# Shaping a Minibinder Against RimM

The target was ribosome maturation factor RimM from an unclassified Ignavibacteriota bacterium, and the sequence used may represent a single domain of it.

Target sequence: MSEYILVGVIVKTKGYKGEMIVIDIPKAIESVSSDIDVKIGYSEQFARKFRLTQFKRYQKNGNLKLKEIDSDADANALREHGLFVLKTDVNRRKNTYIDHELAGCKVYNIQNNELLGEIVDIMELPANDVWVMRTETAEIPLPVIDDVIKSVDIEKKEIRIELMDGLMDLEM

The site combined strand residues, including Leu6, Val9, Val11, Ile23 and Glu80, with loops bearing Asp24, Pro26, Tyr42, Gln45 and Phe46. The starting binder was a helical protein of 75 residues.

Starting binder: DELRRFLASRRGRVAFRGALQQIIQEEKDPEVAEEAERIFERLEASPSPREELERLVATPEGRSRLFRLAFRAAR

The two are predicted to dock like this:
């Protein structure tokens, strides 16, 4: 139901004119639209509204500027606050997802439709992401590659994978 | 241990402070709301909210307190 995404956390100022650095930006978020309303705080319900005039991403980090914030003192007051952005203002990287979209998705064997487990975590690694599937007996790391992940239906919370030799033996 | 890992991340600390705000505004039990407000104000006043939360989760009493507040917010 929430229409907002927590894009990242403000951790420090940049320069003296109100620019700020945001970190922990998920890979799934490629960019954010320019010149939009955003919320800064600890939750979308209680955060304060600001106008985002500039946002530029560098890997897991981003530089941002808010219209209302023109000094390093004012920017410093926003440290440790979250940047919340409407889903419609976030440009998503294709075939990527964020933790809360995937958490609880049921995972099926595409060959026989057998329920294998459910997603409990995401690991962002240099070569590929890993989705951690919990089974009755173990947590199995699923490499997020086309040979393994065959379909994802976020609305039905269903994922279909192809079991490759040894995949179920990679217990975590 | 789950609580420690959650609060070790910046995103977890944001979410926890959001949960405290929800309790302060919406909780019917005034003692719970006052406890949440005290913790929230300590974090806002602290030069290092991370270290403050680390101290709170370092003891069983502190972990129990934070767990109860997180459970209340989830309702």
């Amino acid at each position: 139901m929430s229409e907002y995404i927590l894009v990242g956390v403000i951790v420090k100022t940049k320069g003296y004119k109100g620019e700020m650095i945001v970190i922990d930006i998920p890979k799934a978020i490629e960019s954010v639209s320019s010149d939009i309303d955003v919320k800064i705080g600890y939750s979308e319900q209680f955060a304060r509204k600001f106008r985002l005039t500039q946002f530029k991403r560098y890997q897991k980090n981003g530089n941002l500027k808010l219209k209302e914030i023109d000094s390093d003192a004012d920017a410093n007051a926003l440290r440790e606050h979250g940047l919340f952005v409407l889903k419609t203002d976030v440009n998503r990287r294709k075939n990527t997802y964020i933790d809360h979209e995937l958490a609880g998705c049921k995972v099926y064997n595409i060959q026989n439709n057998e329920l294998l487990g459910e997603i409990v975590d995401i690991m962002e690694l240099p070569a590929n992401d890993v989705w951690v599937m919990r089974t009755e007996t173990a947590e199995i790391p699923l490499p997020v590659i086309d040979d393994v992940i065959k379909s994802v239906d976020i609305e039905k919370k269903e994922i279909r994978i192809e079991l490759m030799d040894g995949l179920m033996d990679l217990e975590m | 241990d789950e609580l420690r890992r959650f609060l070790a991340s910046r995103r977890g600390r944001v979410a926890f402070r959001g949960a405290l705000q929800q309790i302060i505004q919406e909780e019917k039990d005034p003692e719970v709301a006052e406890e949440a407000e005290r913790i929230f104000e300590r974090l806002e006043a602290s030069p290092s909210p991370r270290e403050e939360l680390e101290r709170l989760v370092a003891t069983p009493e502190g972990r129990s307190r934070l767990f109860r507040l997180a459970f209340r917010a989830a309702r």

Its second helix supplied most of the interface, from Arg10 to Gln25, while Phe40 and Glu44 on its third helix met the target's Tyr42. All structures and outcomes here were computed, and none was confirmed by experiment. Each variant was compared with the working design, the best obtained up to that point.

## 1. Positions 21, 47 and 56

Under glutamate in place of Gln21, serine in place of Pro47 and arginine in place of Leu56, predicted affinity for the target went up. Glu21, on helix 2, lay against the target's Tyr42 and Phe46 as glutamine had. Position 47, in a loop, and position 56, on helix 4, made no lasting target contact before or after. These contacts did not explain the gain, and no single mutation could be credited. The variant became the working design.

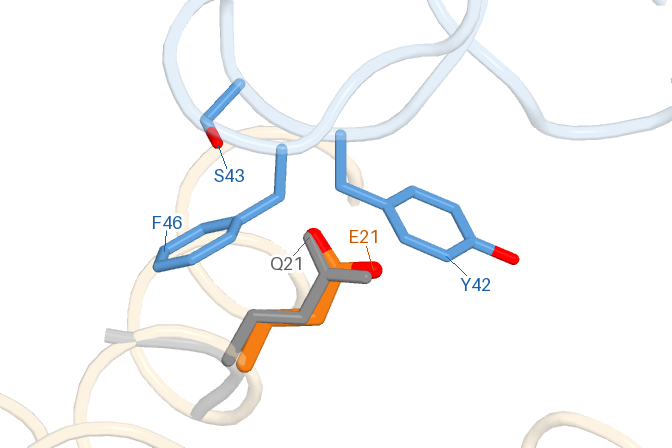
Glutamate in place of Gln21 near the target's Tyr42, Ser43 and Phe46, with the old side chain gray, the new one orange and target residues blue. These views use one predicted model apiece and draw its polar contacts as dashes; a bond that most other predictions lack is treated as absent in the text.

## 2. Position 11

With glutamine in place of Arg11, the binder was predicted to bind far less avidly. From helix 2, arginine had donated hydrogen bonds to the target's backbone at Leu6, Val7 and Asp24, and had rested against Leu6, Asp24 and Pro26. Glutamine retained only the Asp24 bond and the Leu6 packing. Its shorter reach and smaller head group probably could not span the same backbone atoms.

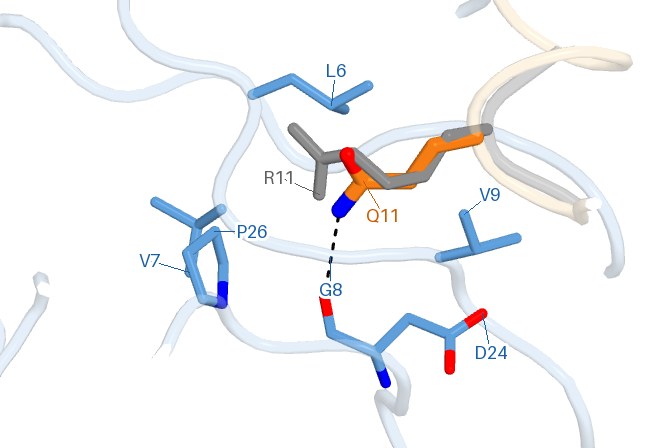
Glutamine in place of Arg11 near the target's Leu6, Val7, Asp24 and Pro26.

## 3. Positions 10, 17 and 21

There was reason to expect that tyrosine in place of Arg10, glutamate in place of Arg17 and glutamine in place of Glu21 made binding much weaker. No reliable bound arrangement emerged. Arg10 had covered the target's Val9, Val11 and Ile23, Arg17 had hydrogen-bonded to Tyr42, and Glu21 had touched Tyr42 and Phe46. Reversing the charge at position 17 was a plausible cause, but the three effects could not be separated.

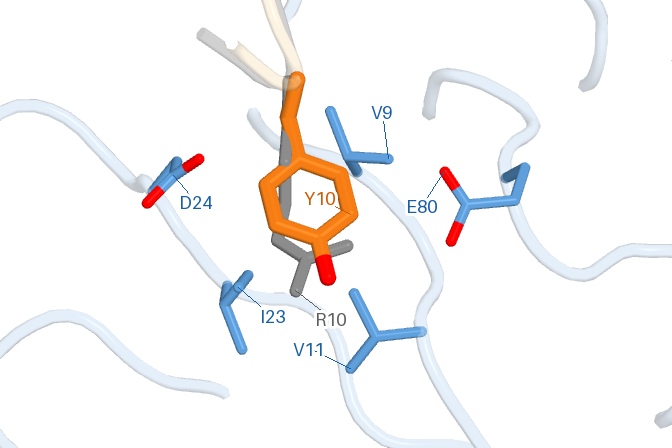
Tyrosine in place of Arg10, overlaid on the earlier pose, near the target's Val9, Val11, Ile23 and Glu80.

## 4. Positions 17, 21 and 22

Under valine in place of Arg17, histidine in place of Glu21 and isoleucine in place of Gln22, computed affinity fell sharply. The binder could not be placed with confidence. Gln22 had only grazed the target's Phe46, whereas the other two residues had both engaged Tyr42. Valine's side chain cannot form arginine's hydrogen bond, and both β-branched newcomers suit helices poorly, so several causes were possible.

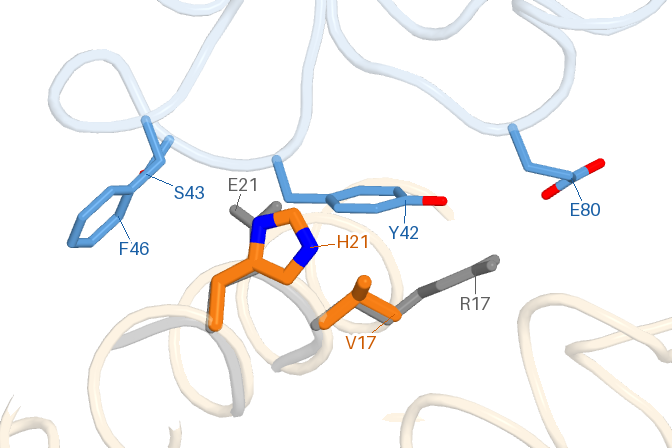
Histidine in place of Glu21 and valine in place of Arg17, overlaid on the earlier pose, near the target's Tyr42, Ser43 and Phe46.

## 5. Positions 18, 44 and 48

With alanine in place of Gly18, alanine in place of Glu44 and asparagine in place of Ser48, the modelled binder bound far less avidly. Its position on the target became uncertain. Gly18 had brushed the target's Tyr42 and Ser43, Glu44 had packed against and hydrogen-bonded to Tyr42, and Ser48 had sat in a loop without steady contact. Crowding at position 18 or loss of the Glu44 carboxylate might have been responsible.

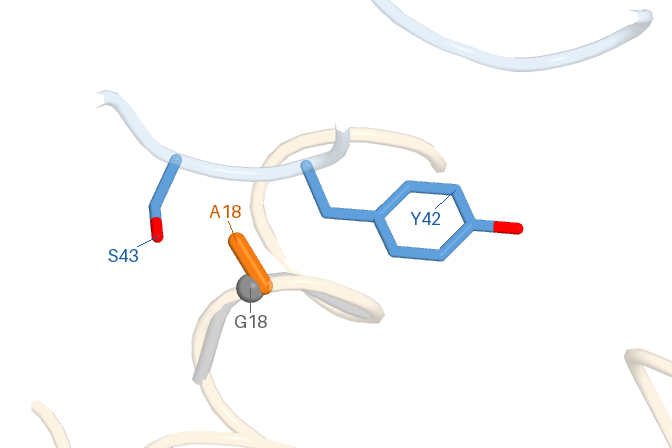
Alanine in place of Gly18, overlaid on the earlier pose, beside the target's Tyr42 and Ser43.

## 6. Position 11

Valine in place of Arg11 was expected to make binding weaker. It still touched the target's Leu6, but arginine's backbone hydrogen bonds and its packing against Asp24 and Pro26 were gone. A short hydrocarbon evidently could not replace a long hydrogen-bond donor. The contacts did not explain why valine cost less than glutamine had.

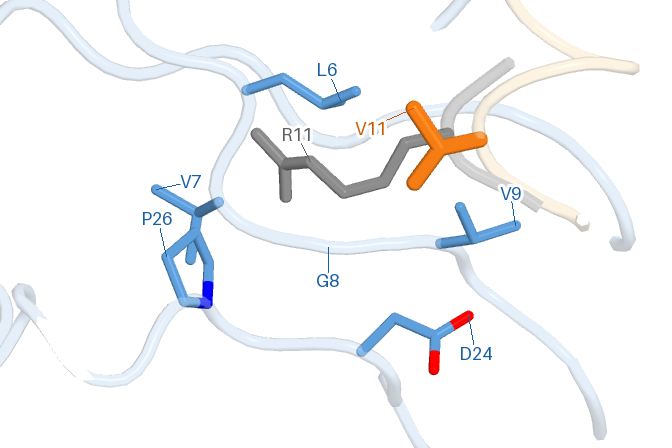
Valine in place of Arg11 near the target's Leu6, Val7, Asp24 and Pro26.

## 7. Position 27

Under aspartate in place of Glu27, predicted affinity held about steady. Neither residue made a persistent target contact from this binder loop, and the mutation preserved the negative charge. The working design kept Glu27.

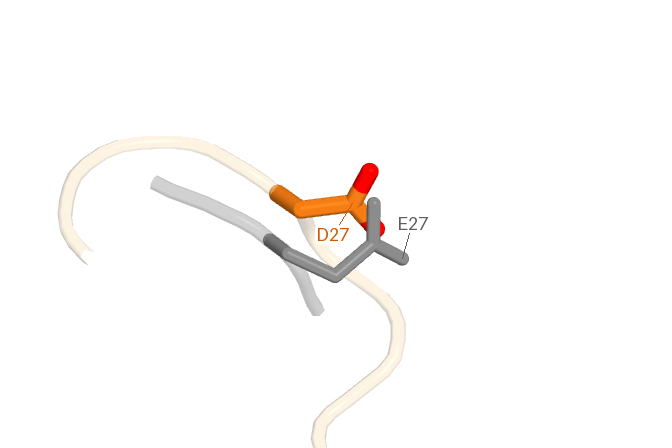
Aspartate in place of Glu27, with no target residue near enough to be drawn.

## 8. Position 21

With lysine in place of Glu21, the binder was predicted to bind much less avidly. Lysine kept contact with the target's Phe46 but lost Tyr42. The hydrogen bonds from binder Arg17 to target Tyr42 and from binder Glu26 to target Gln45 also disappeared. Positions 17 and 21 lie about one helical turn apart, so a positive charge here may have repelled Arg17 where glutamate had steadied it.

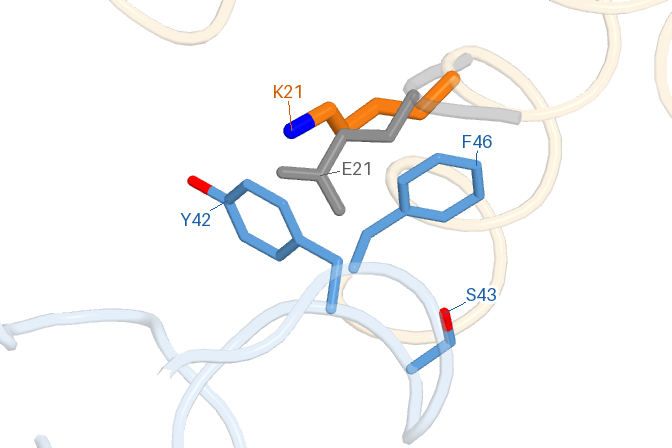
Lysine in place of Glu21 near the target's Tyr42, Ser43 and Phe46.

## 9. Position 21

There was reason to expect that leucine in place of Glu21 made binding weaker. Leucine packed against both Tyr42 and Phe46 of the target, yet the binder shifted. Its Gln25 gained a hydrogen bond to the target's Gln45, while the Arg17–Tyr42 and Glu26–Gln45 bonds were lost. Hydrophobic contact with the two rings was apparently not enough to preserve the surrounding polar interactions.

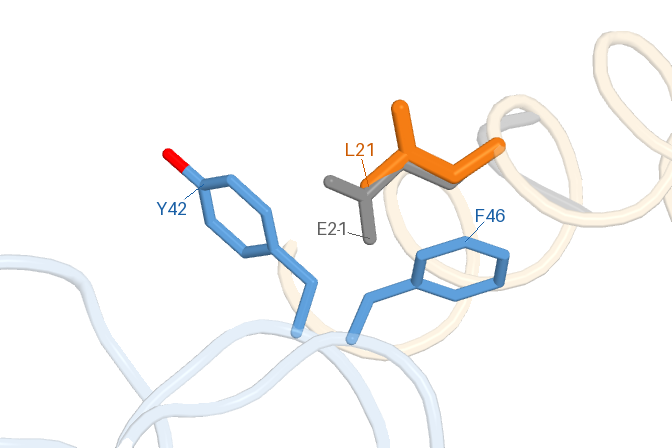
Leucine in place of Glu21 near the target's Tyr42 and Phe46, with the old binder overlaid on the new pose.

## 10. Positions 14, 17 and 40

Under proline in place of Val14, phenylalanine in place of Arg17 and leucine in place of Phe40, predicted affinity dropped steeply. No dependable complex was obtained. Val14 had nestled against the target's Val9, Tyr42 and Gly82, and both Arg17 and Phe40 had leaned on Tyr42. Proline, which lacks a backbone amide hydrogen, may have distorted helix 2, although any of the three mutations could have contributed.

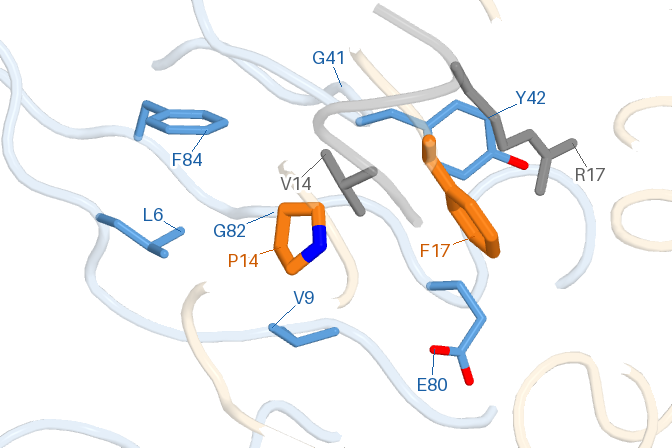
Proline in place of Val14 and phenylalanine in place of Arg17 near the target's Val9, Tyr42, Glu80 and Gly82.

## 11. Position 21

With arginine in place of Glu21, the binder was expected to bind far less avidly. Like lysine, arginine touched the target's Phe46 but no longer Tyr42. The agreement between the two supported the inference that a long, positively charged side chain was unsuitable here.

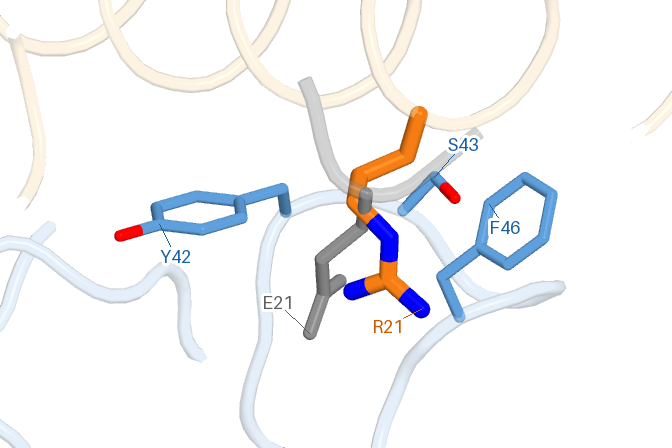
Arginine in place of Glu21 near the target's Tyr42, Ser43 and Phe46.

## 12. Position 58

Glycine in place of Ala58 was predicted to make binding stronger. Neither residue held a contact with the target from this position on helix 4, and glycine ordinarily destabilizes helices, so the gain had no evident structural explanation. The mutation was carried into the working design.

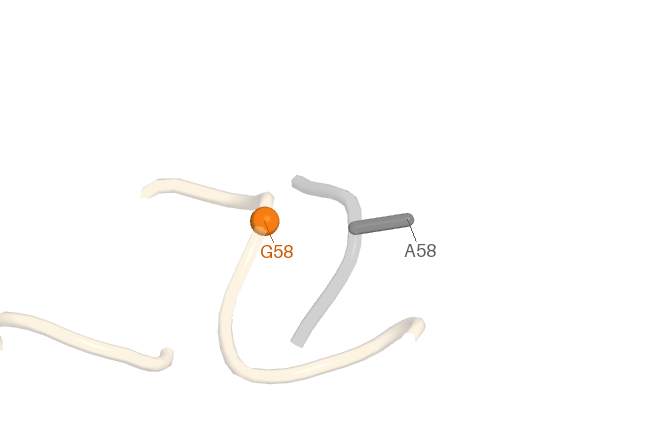
Glycine in place of Ala58, with no target residue within drawing range.

## 13. Positions 21, 22 and 29

Under glutamine in place of Glu21, glutamate in place of Gln22 and proline in place of Asp29, computed affinity went down greatly. Position 21 still met the target's Tyr42 and Phe46, position 22 still skimmed Phe46, and loop position 29 still lacked a steady partner. The contacts therefore left the loss unexplained. Moving the negative charge along the helix or stiffening the loop might have mattered.

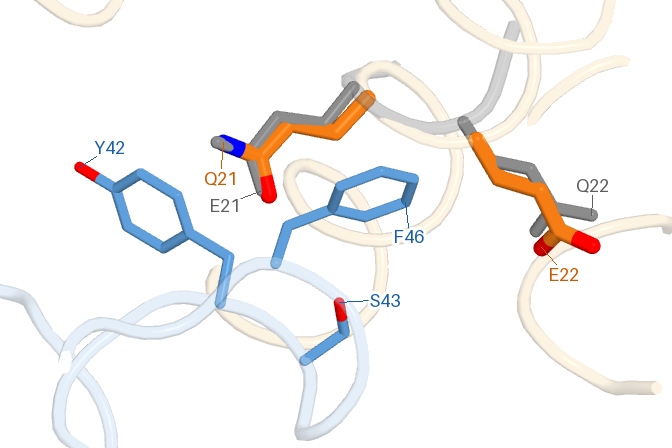
Glutamine in place of Glu21 and glutamate in place of Gln22 near the target's Tyr42, Ser43 and Phe46.

## 14. Position 17

With tryptophan in place of Arg17, the modelled binder bound much less avidly. It no longer settled into a credible position. Arginine had both packed against the target's Tyr42 and hydrogen-bonded to it, and the rigid indole presumably could not reproduce that fit. This single mutation showed that changing position 17 alone could disrupt the predicted complex.

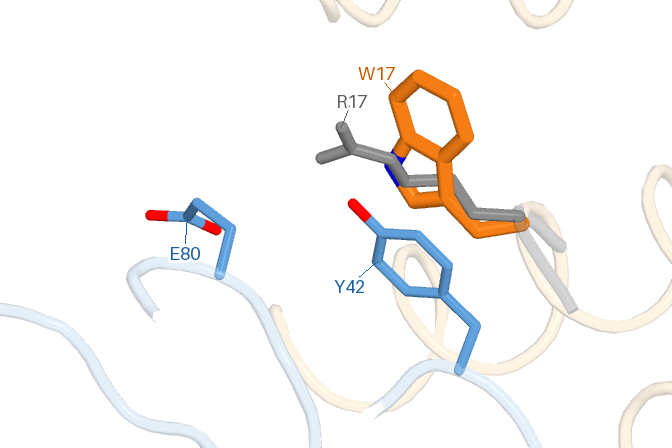
Tryptophan in place of Arg17 near the target's Tyr42 and Glu80.

## 15. Position 11

There was reason to expect that tryptophan in place of Arg11 made binding far weaker. The ring touched the target's Leu6 and His100, but gave up the Asp24 and Pro26 packing and all of arginine's backbone hydrogen bonds. Together with glutamine and valine, it suggested that this position depended on well-placed donors more than on bulk.

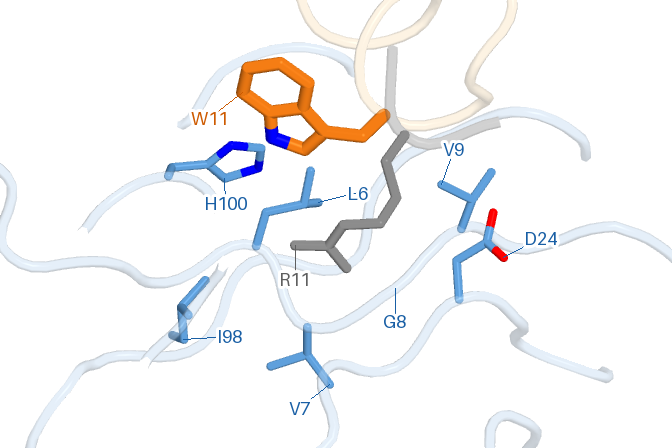
Tryptophan in place of Arg11 near the target's Leu6, Val7, Asp24 and His100.

## 16. Positions 10, 11 and 18

Under glutamine in place of Arg10, alanine in place of Arg11 and leucine in place of Gly18, predicted affinity fell heavily. The binding arrangement was left unresolved. Alanine could not supply Arg11's bonds to the target backbone, which might alone have accounted for the loss. Glutamine also offered less cover for the target's Val9, Val11 and Ile23, and leucine may have crowded its Tyr42 and Ser43.

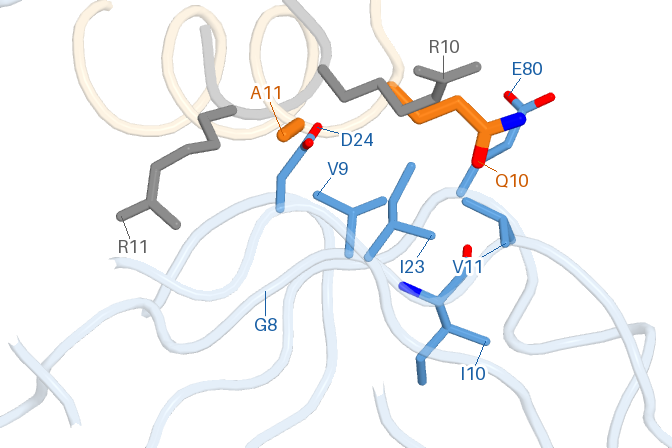
Alanine in place of Arg11 and glutamine in place of Arg10 near the target's Val9, Val11, Ile23 and Asp24.

## 17. Position 10

With tyrosine in place of Arg10, the binder was predicted to bind more avidly. Tyrosine kept the packing against the target's Val9, Val11 and Ile23 and added contact with Glu80, which also gained a salt bridge from binder Arg13. An aromatic ring probably suited this hydrophobic patch better than a charged side chain did. The loss in variant 3, which contained the same mutation, thus more likely arose from the accompanying changes. The tyrosine was kept.

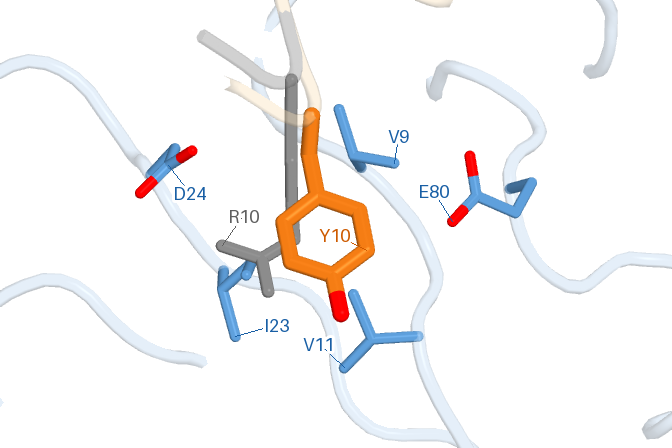
Tyrosine in place of Arg10 near the target's Val9, Val11, Ile23 and Glu80.

## What the target wanted from a binder

The best design overall was variant 17, which carried Tyr10, Glu21, Ser47, Arg56 and Gly58. Its interface was modelled with confidence, and its predicted binding far exceeded that of the starting design.

Final binder: DELRRFLASYRGRVAFRGALEQIIQEEKDPEVAEEAERIFERLEASSSPREELERRVGTPEGRSRLFRLAFRAAR

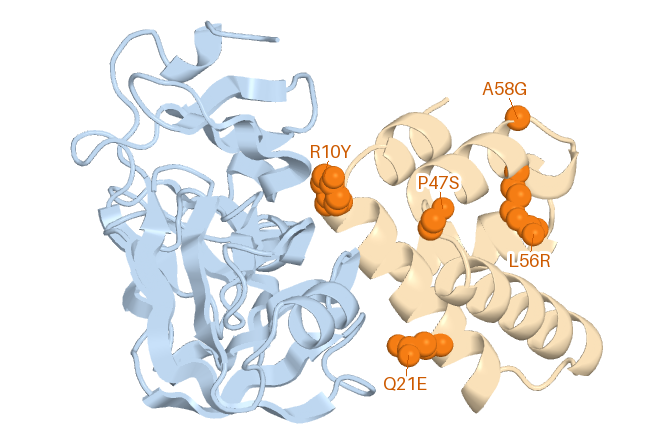
The final complex, with the target pale blue, the binder pale orange and side chains that differ from the start as orange spheres.

The predictions favored an interface carried mainly by helix 2. At one end, they preferred tyrosine at binder position 10, over the target's hydrophobic strand residues, and arginine at position 11, reaching the backbone of Leu6, Val7 and Asp24. Binder Arg13 paired with the target's Glu80.

Farther along, they favored enclosing the target's Tyr42, with arginine at binder position 17 to hydrogen-bond to it and glutamate at position 21 against both it and Phe46. Binder Val14, Phe40 and Glu44 completed that enclosure beside the small Gly18, though these four were never mutated alone. Binder Gln25 and Glu26 extended the interface to the target's Phe46 and Gln45.

The predictions argued against replacing Arg11 or Arg17, and against a positive charge or, less strongly, leucine at position 21. A new hydrophobic side chain was favored where it met a hydrophobic patch, but not where it cost the binder its hydrogen bonds.